# A nanobody on a HutD family protein, one mutation at a time

What is the target? It is a HutD family protein from Pseudomonadota, and the chain shown may be only one of its domains. The structures and binding outcomes below all come from computation; none has been measured at the bench.

Target sequence: MKLLLPEMMRRMPWKNGGGVTTEIAIAPPDATLDAFDWRISTARVEAAGPFSRFAGIDRSLAVIAGGCLTLHRADGETVALAPGGAPVRFAGDMAIHATLDAPLSDFNVMTRHGAWAHQADTLAMAAGERRALPPARPGKQWMVYCVRGGLSVGVPGARAMPVPQGAALWLDAPGGGETLIAQADAAGYLVGLWPVA

What is the binder? It is a nanobody, a single antibody domain that reaches its target mainly through three loops, CDR1, CDR2 and CDR3. Residues are numbered sequentially along each chain as shown, not by an antibody scheme.

Starting binder sequence: QVQLQESGGGLVQPGGSLRLSCAASGRTSSTDPMSWFRQAPGKEREFVAVAYWAEGVIFYADSVQGRFTVSRDDAKNTVYLQMNSLKPEDTAVYYCAILRPGYGLYEPDYWGQGTQVTVSS

Here is the predicted structure of the unmutated complex.
């Protein structure tokens, strides 16, 4: 298990001044935005505008705090995202303009189509609640991201690894018996990442 | 190695019209999305419009929807912003930008130097 604290994460202010991206993790390490296999990030969004496009990427997006986000797609459809809602999945090269009713923070998972896949699920857990993490075959990783409150992950007979607010915990090839524990009323995301054969 | 130059700004009365031009030089792709932003005195830059040329779709900010129109002349590598029914609140420096992949959600890589639009009686 590997814990990523908020102070270890790379922050990238936007050139237009409209926000900041915090990169939780990227593969391979130090990959460029046109060459990564997968990327997990949060962003502070302060103004309406177009989304960056990522050719060949499958993307999931959720709002984690603040206002509501509306995605305006080129096909005329709109999608509303409220804080704490389920992630919305779309092709990374989709032409999208975003509007918001107040500054917000979002959560992004991106995987290179045809090489990697992901799932992203919300976590909403009451203090003391436990949830078994599903076992994964070799090559599958789980990442637990804590948005609010506090989480921990443990196995029988070992000290639990805390995942404080804003932190992420990486679980390589979990074999079963890992348990997610809410230390307080907690919210976050469980992200699965795996190569596509 | 992309340079963008806006032109066509000026002083206009409320209800008037202006057409801004954005000339691009250097390496550009005809499918790179193009955007207009503006910055009023004492405010942050705000989004005005974006054109996704490959999809044939143009998005406008709510404040300009129905009044502003984006177009281009591929032969001249020039993008236009037609501004009609101008209001005093449209007073700003207008910037064009090319959208490329970046670290942010809304991160144009290249900006022009801007052109001033003043709407006053």
């Amino acid at each position: 298990m590997k814990l990523l604290l908020p102070e270890m994460m790379r922050r990238m202010p936007w050139k237009n001044g409209g926000g900041v991206t915090t990169e939780i993790a990227i593969a391979p390490p130090d990959a460029t935005l046109d060459a990564f296999d997968w990327r997990i990030s949060t962003a502070r969004v302060e103004a309406a505008g177009p989304f960056s496009r990522f050719a060949g990427i499958d993307r999931s997006l959720a709002v984690i705090a603040g206002g509501c986000l509306t995605l305006h797609r080129a096909d005329g459809e709109t999608v509303a995202l409220a804080p704490g809602g389920a992630p919305v999945r779309f092709a990374g090269d989709m032409a999208i303009h975003a509007t918001l009713d107040a500054p917000l923070s979002d959560f992004n998972v991106m995987t290179r189509h045809g090489a990697w896949a992901h799932q992203a699920d919300t976590l909403a857990m009451a203090a003391g609640e436990r949830r078994a993490l599903p076992p994964a075959r070799p090559g599958k990783q789980w990442m637990v991201y804590c948005v609010r409150g506090g989480l921990s992950v443990g196995v029988p007979g070992a000290r639990a690894m805390p995942v404080p607010q804003g932190a992420a915990l990486w679980l390589d090839a979990p074999g079963g018996g890992e348990t997610l524990i809410a230390q307080a009323d907690a919210a976050g995301y469980l992200v699965g990442l795996w190569p596509v054969a | 190695q992309v340079q963008l130059q806006e032109s066509g700004g000026g002083l206009v009365q409320p209800g008037g019209s202006l057409r801004l031009s954005c000339a691009a030089s250097g390496r550009t792709s005809s499918t790179d999305p193009m955007s207009w932003f503006r910055q009023a005195p004492g405010k942050e830059r705000e989004f005005v419009a974006v054109a996704y040329w490959a999809e044939g779709v143009i998005f406008y900010a709510d404040s300009v929807q129905g009044r502003f129109t984006v177009s281009r002349d591929d032969a001249k590598n020039t993008v236009y912003l037609q501004m009609n029914s101008l209001k005093p609140e449209d007073t700003a420096v207008y910037y064009c930008a090319i959208l490329r992949p970046g670290y942010g959600l809304y991160e144009p890589d290249y900006w022009g130097q801007g052109t001033q639009v003043t709407v006053s009686s």

How does the starting design sit? In the model, CDR2 lies against one patch of the target. There Y52 meets R53 and A95, E55 forms a salt bridge with R53, V57 touches A74, and F59 rests on H72 and H97. Binder residues F47, V50 and L99 gather around target P50. CDR3 covers the neighboring loops: Y103 reaches M12 and L33, L105 and Y106 cover W14 and F51, and E107 bonds to the backbone of K15. The backbones of G104 and L105 also hydrogen-bond to S52. This design is the first current lead, and each step changes one residue of whichever design leads at that point.

## 1. G102A

What happens if G102, a CDR3 glycine, gains the single methyl group of alanine?

Prediction: G102A is predicted to destabilize the complex, so the starting design remains the current lead. G102 makes only slight contact with target L33, S52 and F54, and the model finds no reliable placement for the variant. Perhaps even a small side chain is unwelcome here, though such light contacts cannot settle the reason.

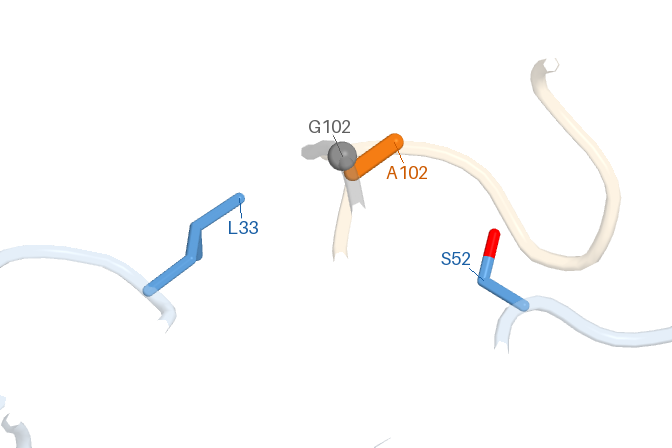
Close-up of G102A, with the old residue in gray, the new one in orange and target residues L33 and S52 in blue. These views use one predicted model apiece and draw its polar contacts as dashes; the discussion ignores those that don't recur across predictions.

## 2. P33Y

What if P33 in CDR1 becomes tyrosine, trading a compact ring for a large aromatic one with a hydroxyl?

Prediction: predicted affinity is much lower, and the current lead is unchanged. P33 does little more than brush target R53, so few contacts are at stake. The variant has no dependable modelled position from which to read new ones. Tyrosine's bulk may be hard to fit, but the contacts do not show this.

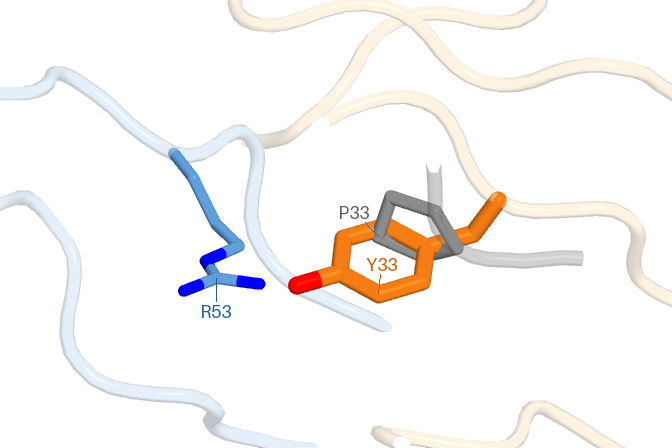
Close-up of P33Y laid onto the earlier design's pose, with the old side chain in gray, the new one in orange and target residue R53 in blue.

## 3. G104L

What does leucine do at G104, another CDR3 glycine?

Prediction: G104L is expected to reduce affinity, and the starting design still leads. The backbone of G104 hydrogen-bonds to target S52. Leucine has a backbone too, so the mutation does not remove that possibility outright, but its side chain adds bulk that may disturb the close approach. The variant's own contacts cannot be read with confidence.

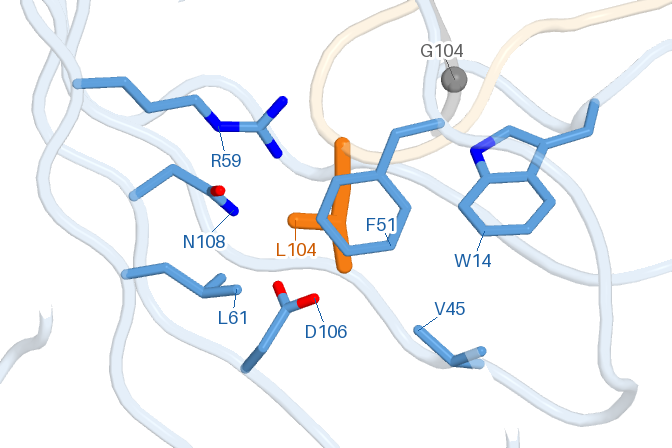
Close-up of G104L laid onto the earlier design's pose, with the old residue in gray, the new one in orange and target residues W14, V45, F51, R59, L61, D106 and N108 in blue.

## 4. Y106K

How does the complex respond when Y106 in CDR3 changes from an aromatic residue to a charged, flexible lysine?

Prediction: the complex is predicted to be less stable, leaving the current lead in place. Y106 lies across a largely nonpolar area formed by target W14, V45, G49, P50, F51 and A98, while its backbone bonds to N16. Lysine lacks the aromatic ring and brings a positive charge, which probably suits that area poorly. No trustworthy arrangement emerges for K106.

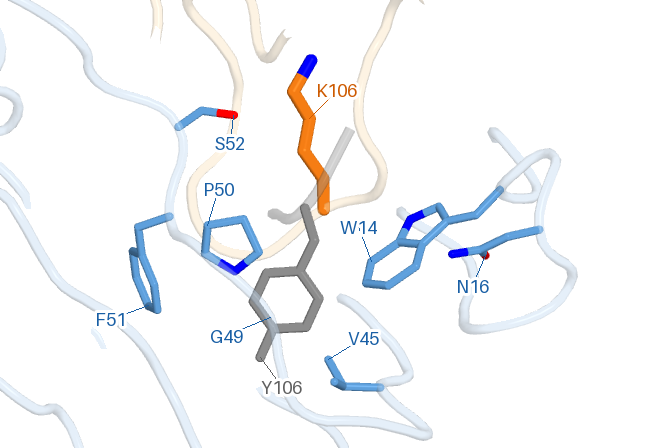
Close-up of Y106K, with the old side chain in gray, the new one in orange and target residues W14, N16, V45, G49, P50, F51 and S52 in blue.

## 5. F59Y

Does a single added hydroxyl matter at F59, near the end of CDR2?

Prediction: F59Y is predicted to destabilize the complex strongly, and the starting design keeps its place. F59 rests on target H72 and H97. Tyrosine retains the aromatic ring, so the likely difficulty is the extra polar group. That remains an inference, because the model is unsure how the variant sits.

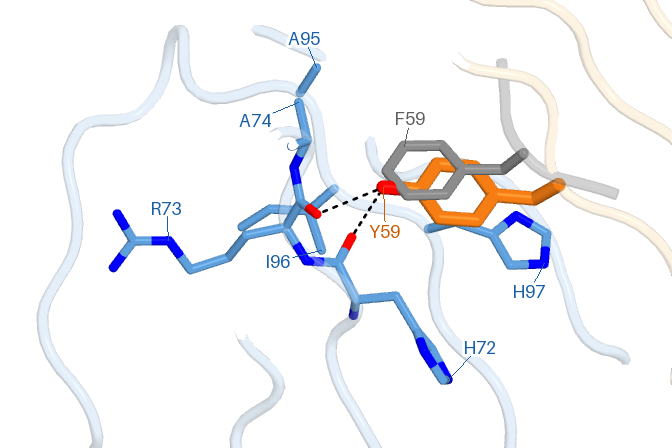
Close-up of F59Y, with the old side chain in gray, the new one in orange and target residues H72, R73, A74, A95, I96 and H97 in blue.

## 6. Y52S

What if Y52 in CDR2 is cut down to serine, which is small and polar?

Prediction: affinity is expected to fall sharply, and the current lead stands. The side chain of Y52 packs against target R53 and A95 and hydrogen-bonds to the backbone of I96. Serine can still hydrogen-bond, but it is too small to replace the ring's contact surface, which may account for the loss. S52 of the binder has no confident modelled contacts.

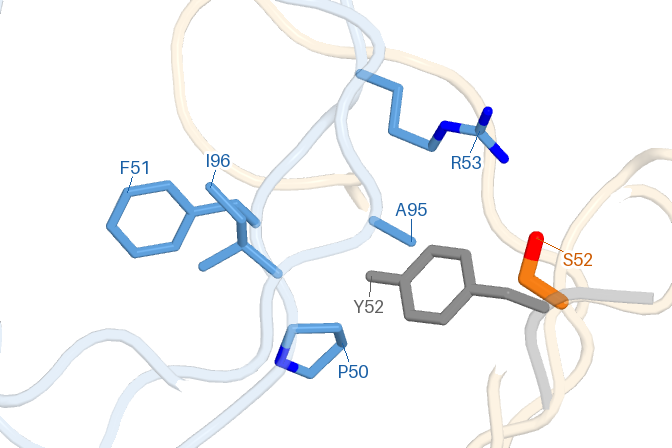
Close-up of Y52S laid onto the earlier design's pose, with the old side chain in gray, the new one in orange and target residues P50, F51, R53, A95 and I96 in blue.

## 7. G102Y

Back at G102, what does a large aromatic side chain do?

Prediction: predicted affinity is far lower, so the starting design is still the one to beat. The glycine only grazes target L33, S52 and F54. Tyrosine could in principle add contact, yet the model cannot place it convincingly. Crowding is a plausible reason, in keeping with the outcome for alanine.

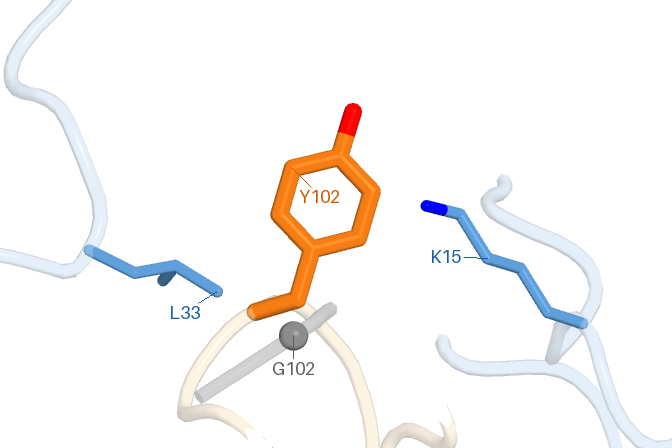
Close-up of G102Y, with the old residue in gray, the new one in orange and target residues K15 and L33 in blue.

## 8. E55I

What follows when E55 in CDR2 gives up its negative charge for the greasy side chain of isoleucine?

Prediction: E55I is predicted to destabilize the complex by a wide margin, and the current lead does not change. E55 forms a salt bridge with target R53 and also touches A95. Isoleucine may still offer nonpolar contact, but it cannot pair with arginine's positive charge, and this is the likeliest cost. Where the new residue settles is uncertain.

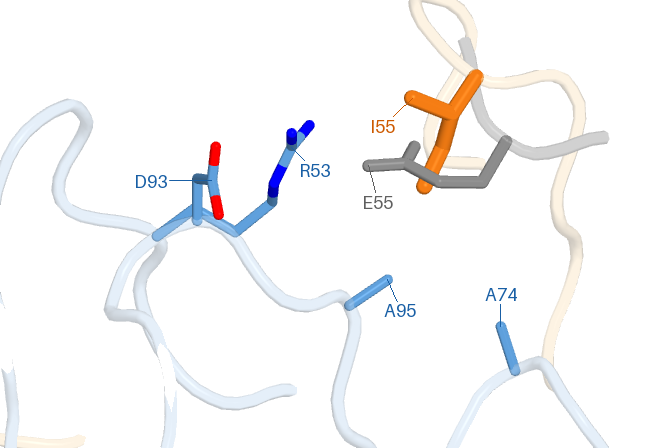
Close-up of E55I, with the old side chain in gray, the new one in orange and target residues R53, A74, D93 and A95 in blue.

## 9. Y106S

And if Y106 becomes serine, which is small and uncharged?

Prediction: Y106S is expected to reduce affinity, and the starting design continues to lead. The ring's broad contact with target W14, V45, G49, P50, F51 and A98 is what serine cannot reproduce. Since lysine, a longer residue, also ranks below tyrosine here, the aromatic surface itself may be what counts. The variant's placement is too uncertain to confirm it.

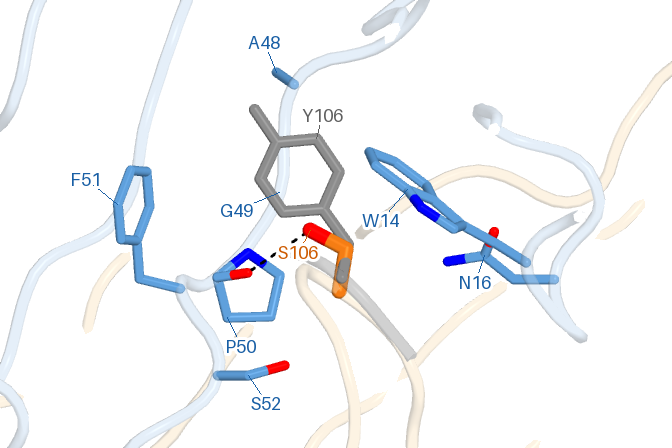
Close-up of Y106S, with the old side chain in gray, the new one in orange and target residues W14, N16, A48, G49, P50, F51 and S52 in blue.

## 10. Y103M

Can methionine, flexible and nonpolar, stand in for Y103 in CDR3?

Prediction: the complex is predicted to lose stability, and the current lead holds. Y103 packs against target M12 and L33, while its backbone hydrogen-bonds to T21. Methionine could suit nonpolar neighbors, so the lost aromatic ring is only a tentative explanation. The model offers no firm set of replacement contacts.

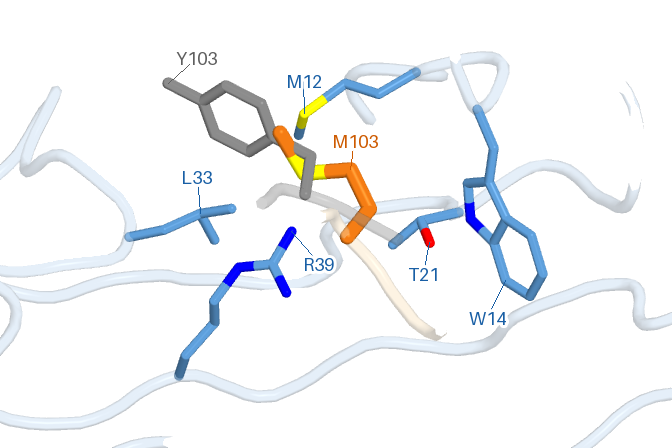
Close-up of Y103M, with the old side chain in gray, the new one in orange and target residues M12, W14, T21, L33 and R39 in blue.

## 11. G102Q

What does glutamine, polar and of medium length, do at G102?

Prediction: G102Q is expected to reduce affinity greatly, so the starting design remains in front. Glycine's contacts with target L33, S52 and F54 are slight to begin with. Alanine, tyrosine and glutamine differ widely in chemistry, but all add a side chain, which suggests that this spot favors having none. No settled position is modelled for Q102.

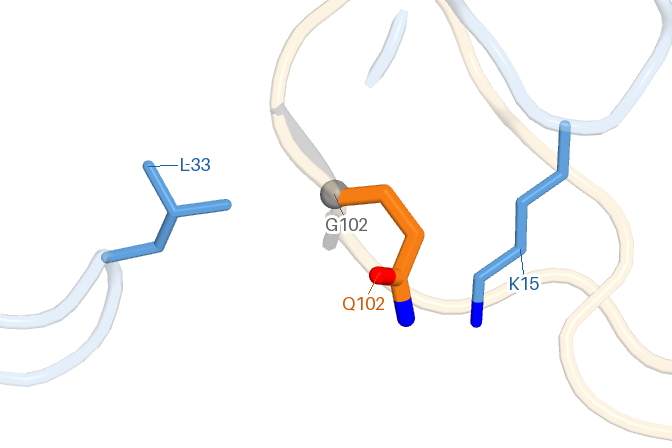
Close-up of G102Q, with the old residue in gray, the new one in orange and target residues K15 and L33 in blue.

## 12. L99N

What if L99, at the start of CDR3, is swapped for asparagine, similar in size but polar?

Prediction: predicted affinity drops a long way, and the current lead is retained. L99 packs against target P50, a nonpolar partner. Asparagine's polar side chain is probably a poor match for that contact. Its actual position in the variant is not modelled with confidence.

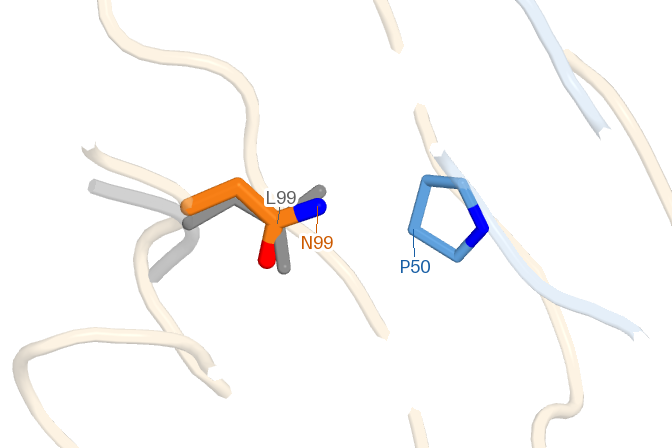
Close-up of L99N, with the old side chain in gray, the new one in orange and target residue P50 in blue.

## 13. F59H

Does histidine, a smaller and more polar aromatic residue, work at F59?

Prediction: F59H is predicted to be strongly destabilizing, and the starting design is carried forward again. Phenylalanine lies against target H72 and H97. Histidine and tyrosine both keep a ring but add polarity, so a purely nonpolar ring seems to suit this place best. The variant yields no reliable contacts to test that reading.

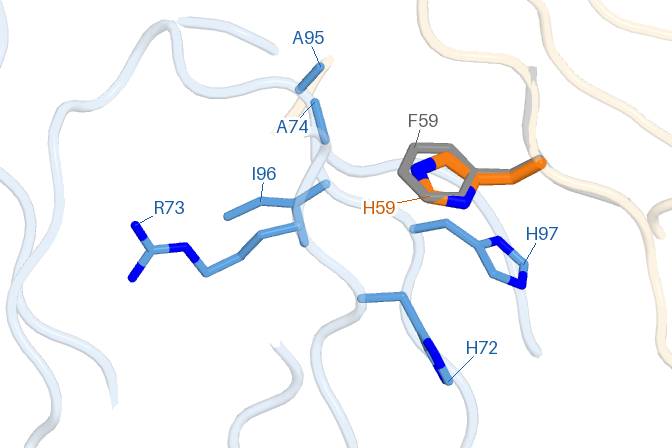
Close-up of F59H laid onto the earlier design's pose, with the old side chain in gray, the new one in orange and target residues H72, R73, A74, A95, I96 and H97 in blue.

## 14. Y52F

At Y52, what if the ring stays and only the hydroxyl goes?

Prediction: Y52F is predicted to stabilize the complex strongly, and it becomes the current lead. F52 keeps its contacts with target R53 and A95 and adds P50, while the side chain's hydrogen bond to the I96 backbone disappears. A nonpolar ring may simply suit this patch better. Other contacts shift too: G102 gains a backbone bond to S52, whereas F47 and L99 lose their contact with P50.

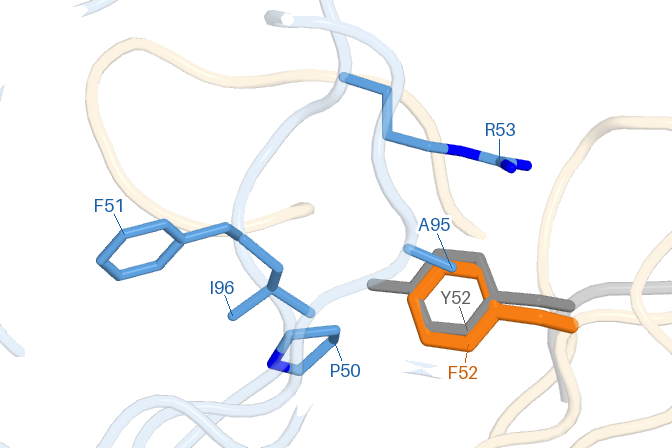
Close-up of Y52F, with the old side chain in gray, the new one in orange and target residues P50, F51, R53, A95 and I96 in blue.

## 15. P33D

With F52 in place, what does a negatively charged aspartate do at P33?

Prediction: P33D is expected to enhance affinity, so Y52F + P33D is the new current lead. Where proline only grazed target R53, D33 forms a salt bridge with it, and the pairing of opposite charges is the probable benefit. F47 also regains G49 and P50, and F52 picks up I96 while letting go of R53. Not everything is gained, as the G102 backbone bond to S52 is lost.

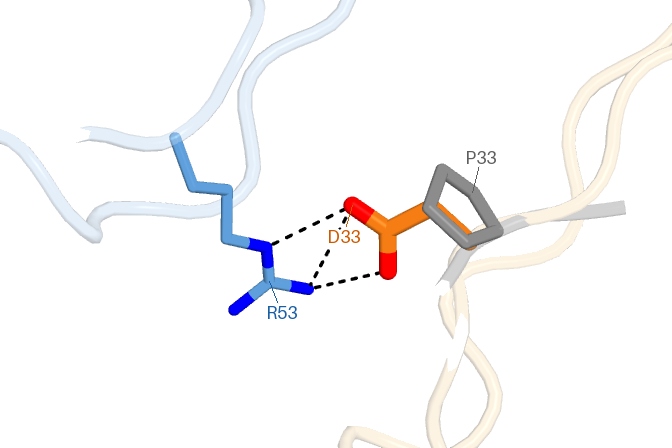
Close-up of P33D, with the old side chain in gray, the new one in orange and target residue R53 in blue.

## 16. F52T

In this newest lead, what if F52 becomes threonine, small and partly polar?

Prediction: predicted affinity is much lower, and Y52F + P33D stays the current lead. F52 packs against target P50, A95 and I96. Threonine has no ring to cover them, which fits the similar fate of serine at this position. The model gives no secure placement for T52.

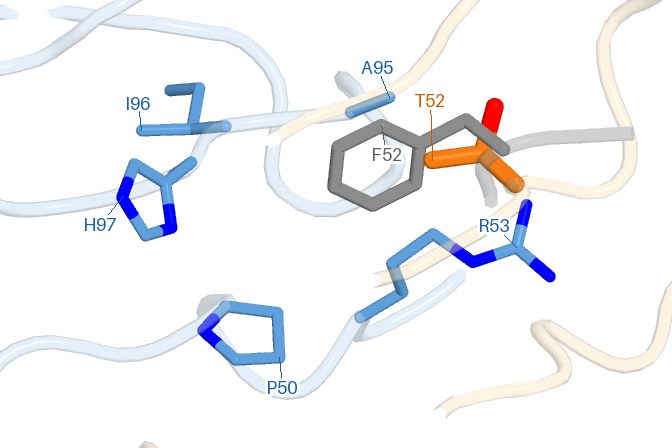
Close-up of F52T, with the old side chain in gray, the new one in orange and target residues P50, R53, A95, I96 and H97 in blue.

## Where does the design end up?

The overall best is the starting nanobody with Y52F + P33D. It is predicted to bind far better than the start, although its modelled interface earns only moderate confidence.

Final binder sequence: QVQLQESGGGLVQPGGSLRLSCAASGRTSSTDDMSWFRQAPGKEREFVAVAFWAEGVIFYADSVQGRFTVSRDDAKNTVYLQMNSLKPEDTAVYYCAILRPGYGLYEPDYWGQGTQVTVSS

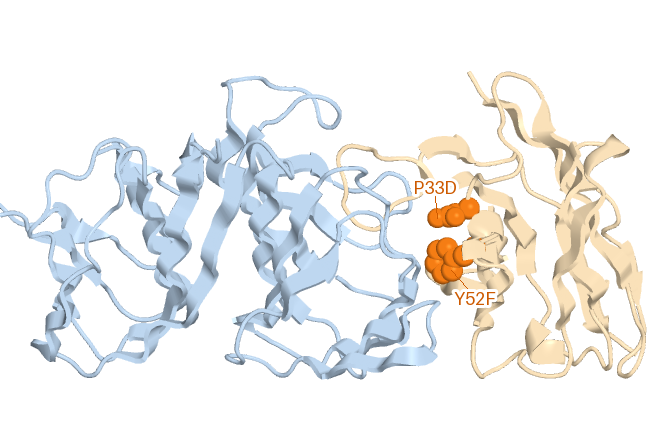
The whole final complex, with the target in pale blue, the binder in pale orange and the side chains that differ from the start as orange spheres.

## What does this target want from a binder?

The predictions favor a nonpolar aromatic ring at position 52, against target P50, A95 and I96. Phenylalanine ranks above tyrosine there, and the small residues serine and threonine fare badly. Position 59 also favors phenylalanine, beside H72 and H97; tyrosine and histidine both rank far lower.

Target R53 favors negative charge. In the final model D33 and E55 both pair with it, and losing the charge at 55 is predicted to be costly. At position 33, aspartate helps while tyrosine does not.

In CDR3, the predictions favor tyrosine at 106, over both lysine and serine, and leucine at 99, near P50, over asparagine. Tyrosine at 103 ranks above methionine, for reasons less clear. Glycine is favored at 102 over every side chain tried, and at 104 over leucine.

What is best avoided? The predictions count against polar groups at 59 and 99, small side chains at 52 and added bulk at 102 and 104. Most of the lower-ranked variants lack a confident model, so these reasons remain inferences, and whether any of the designs truly binds is unknown.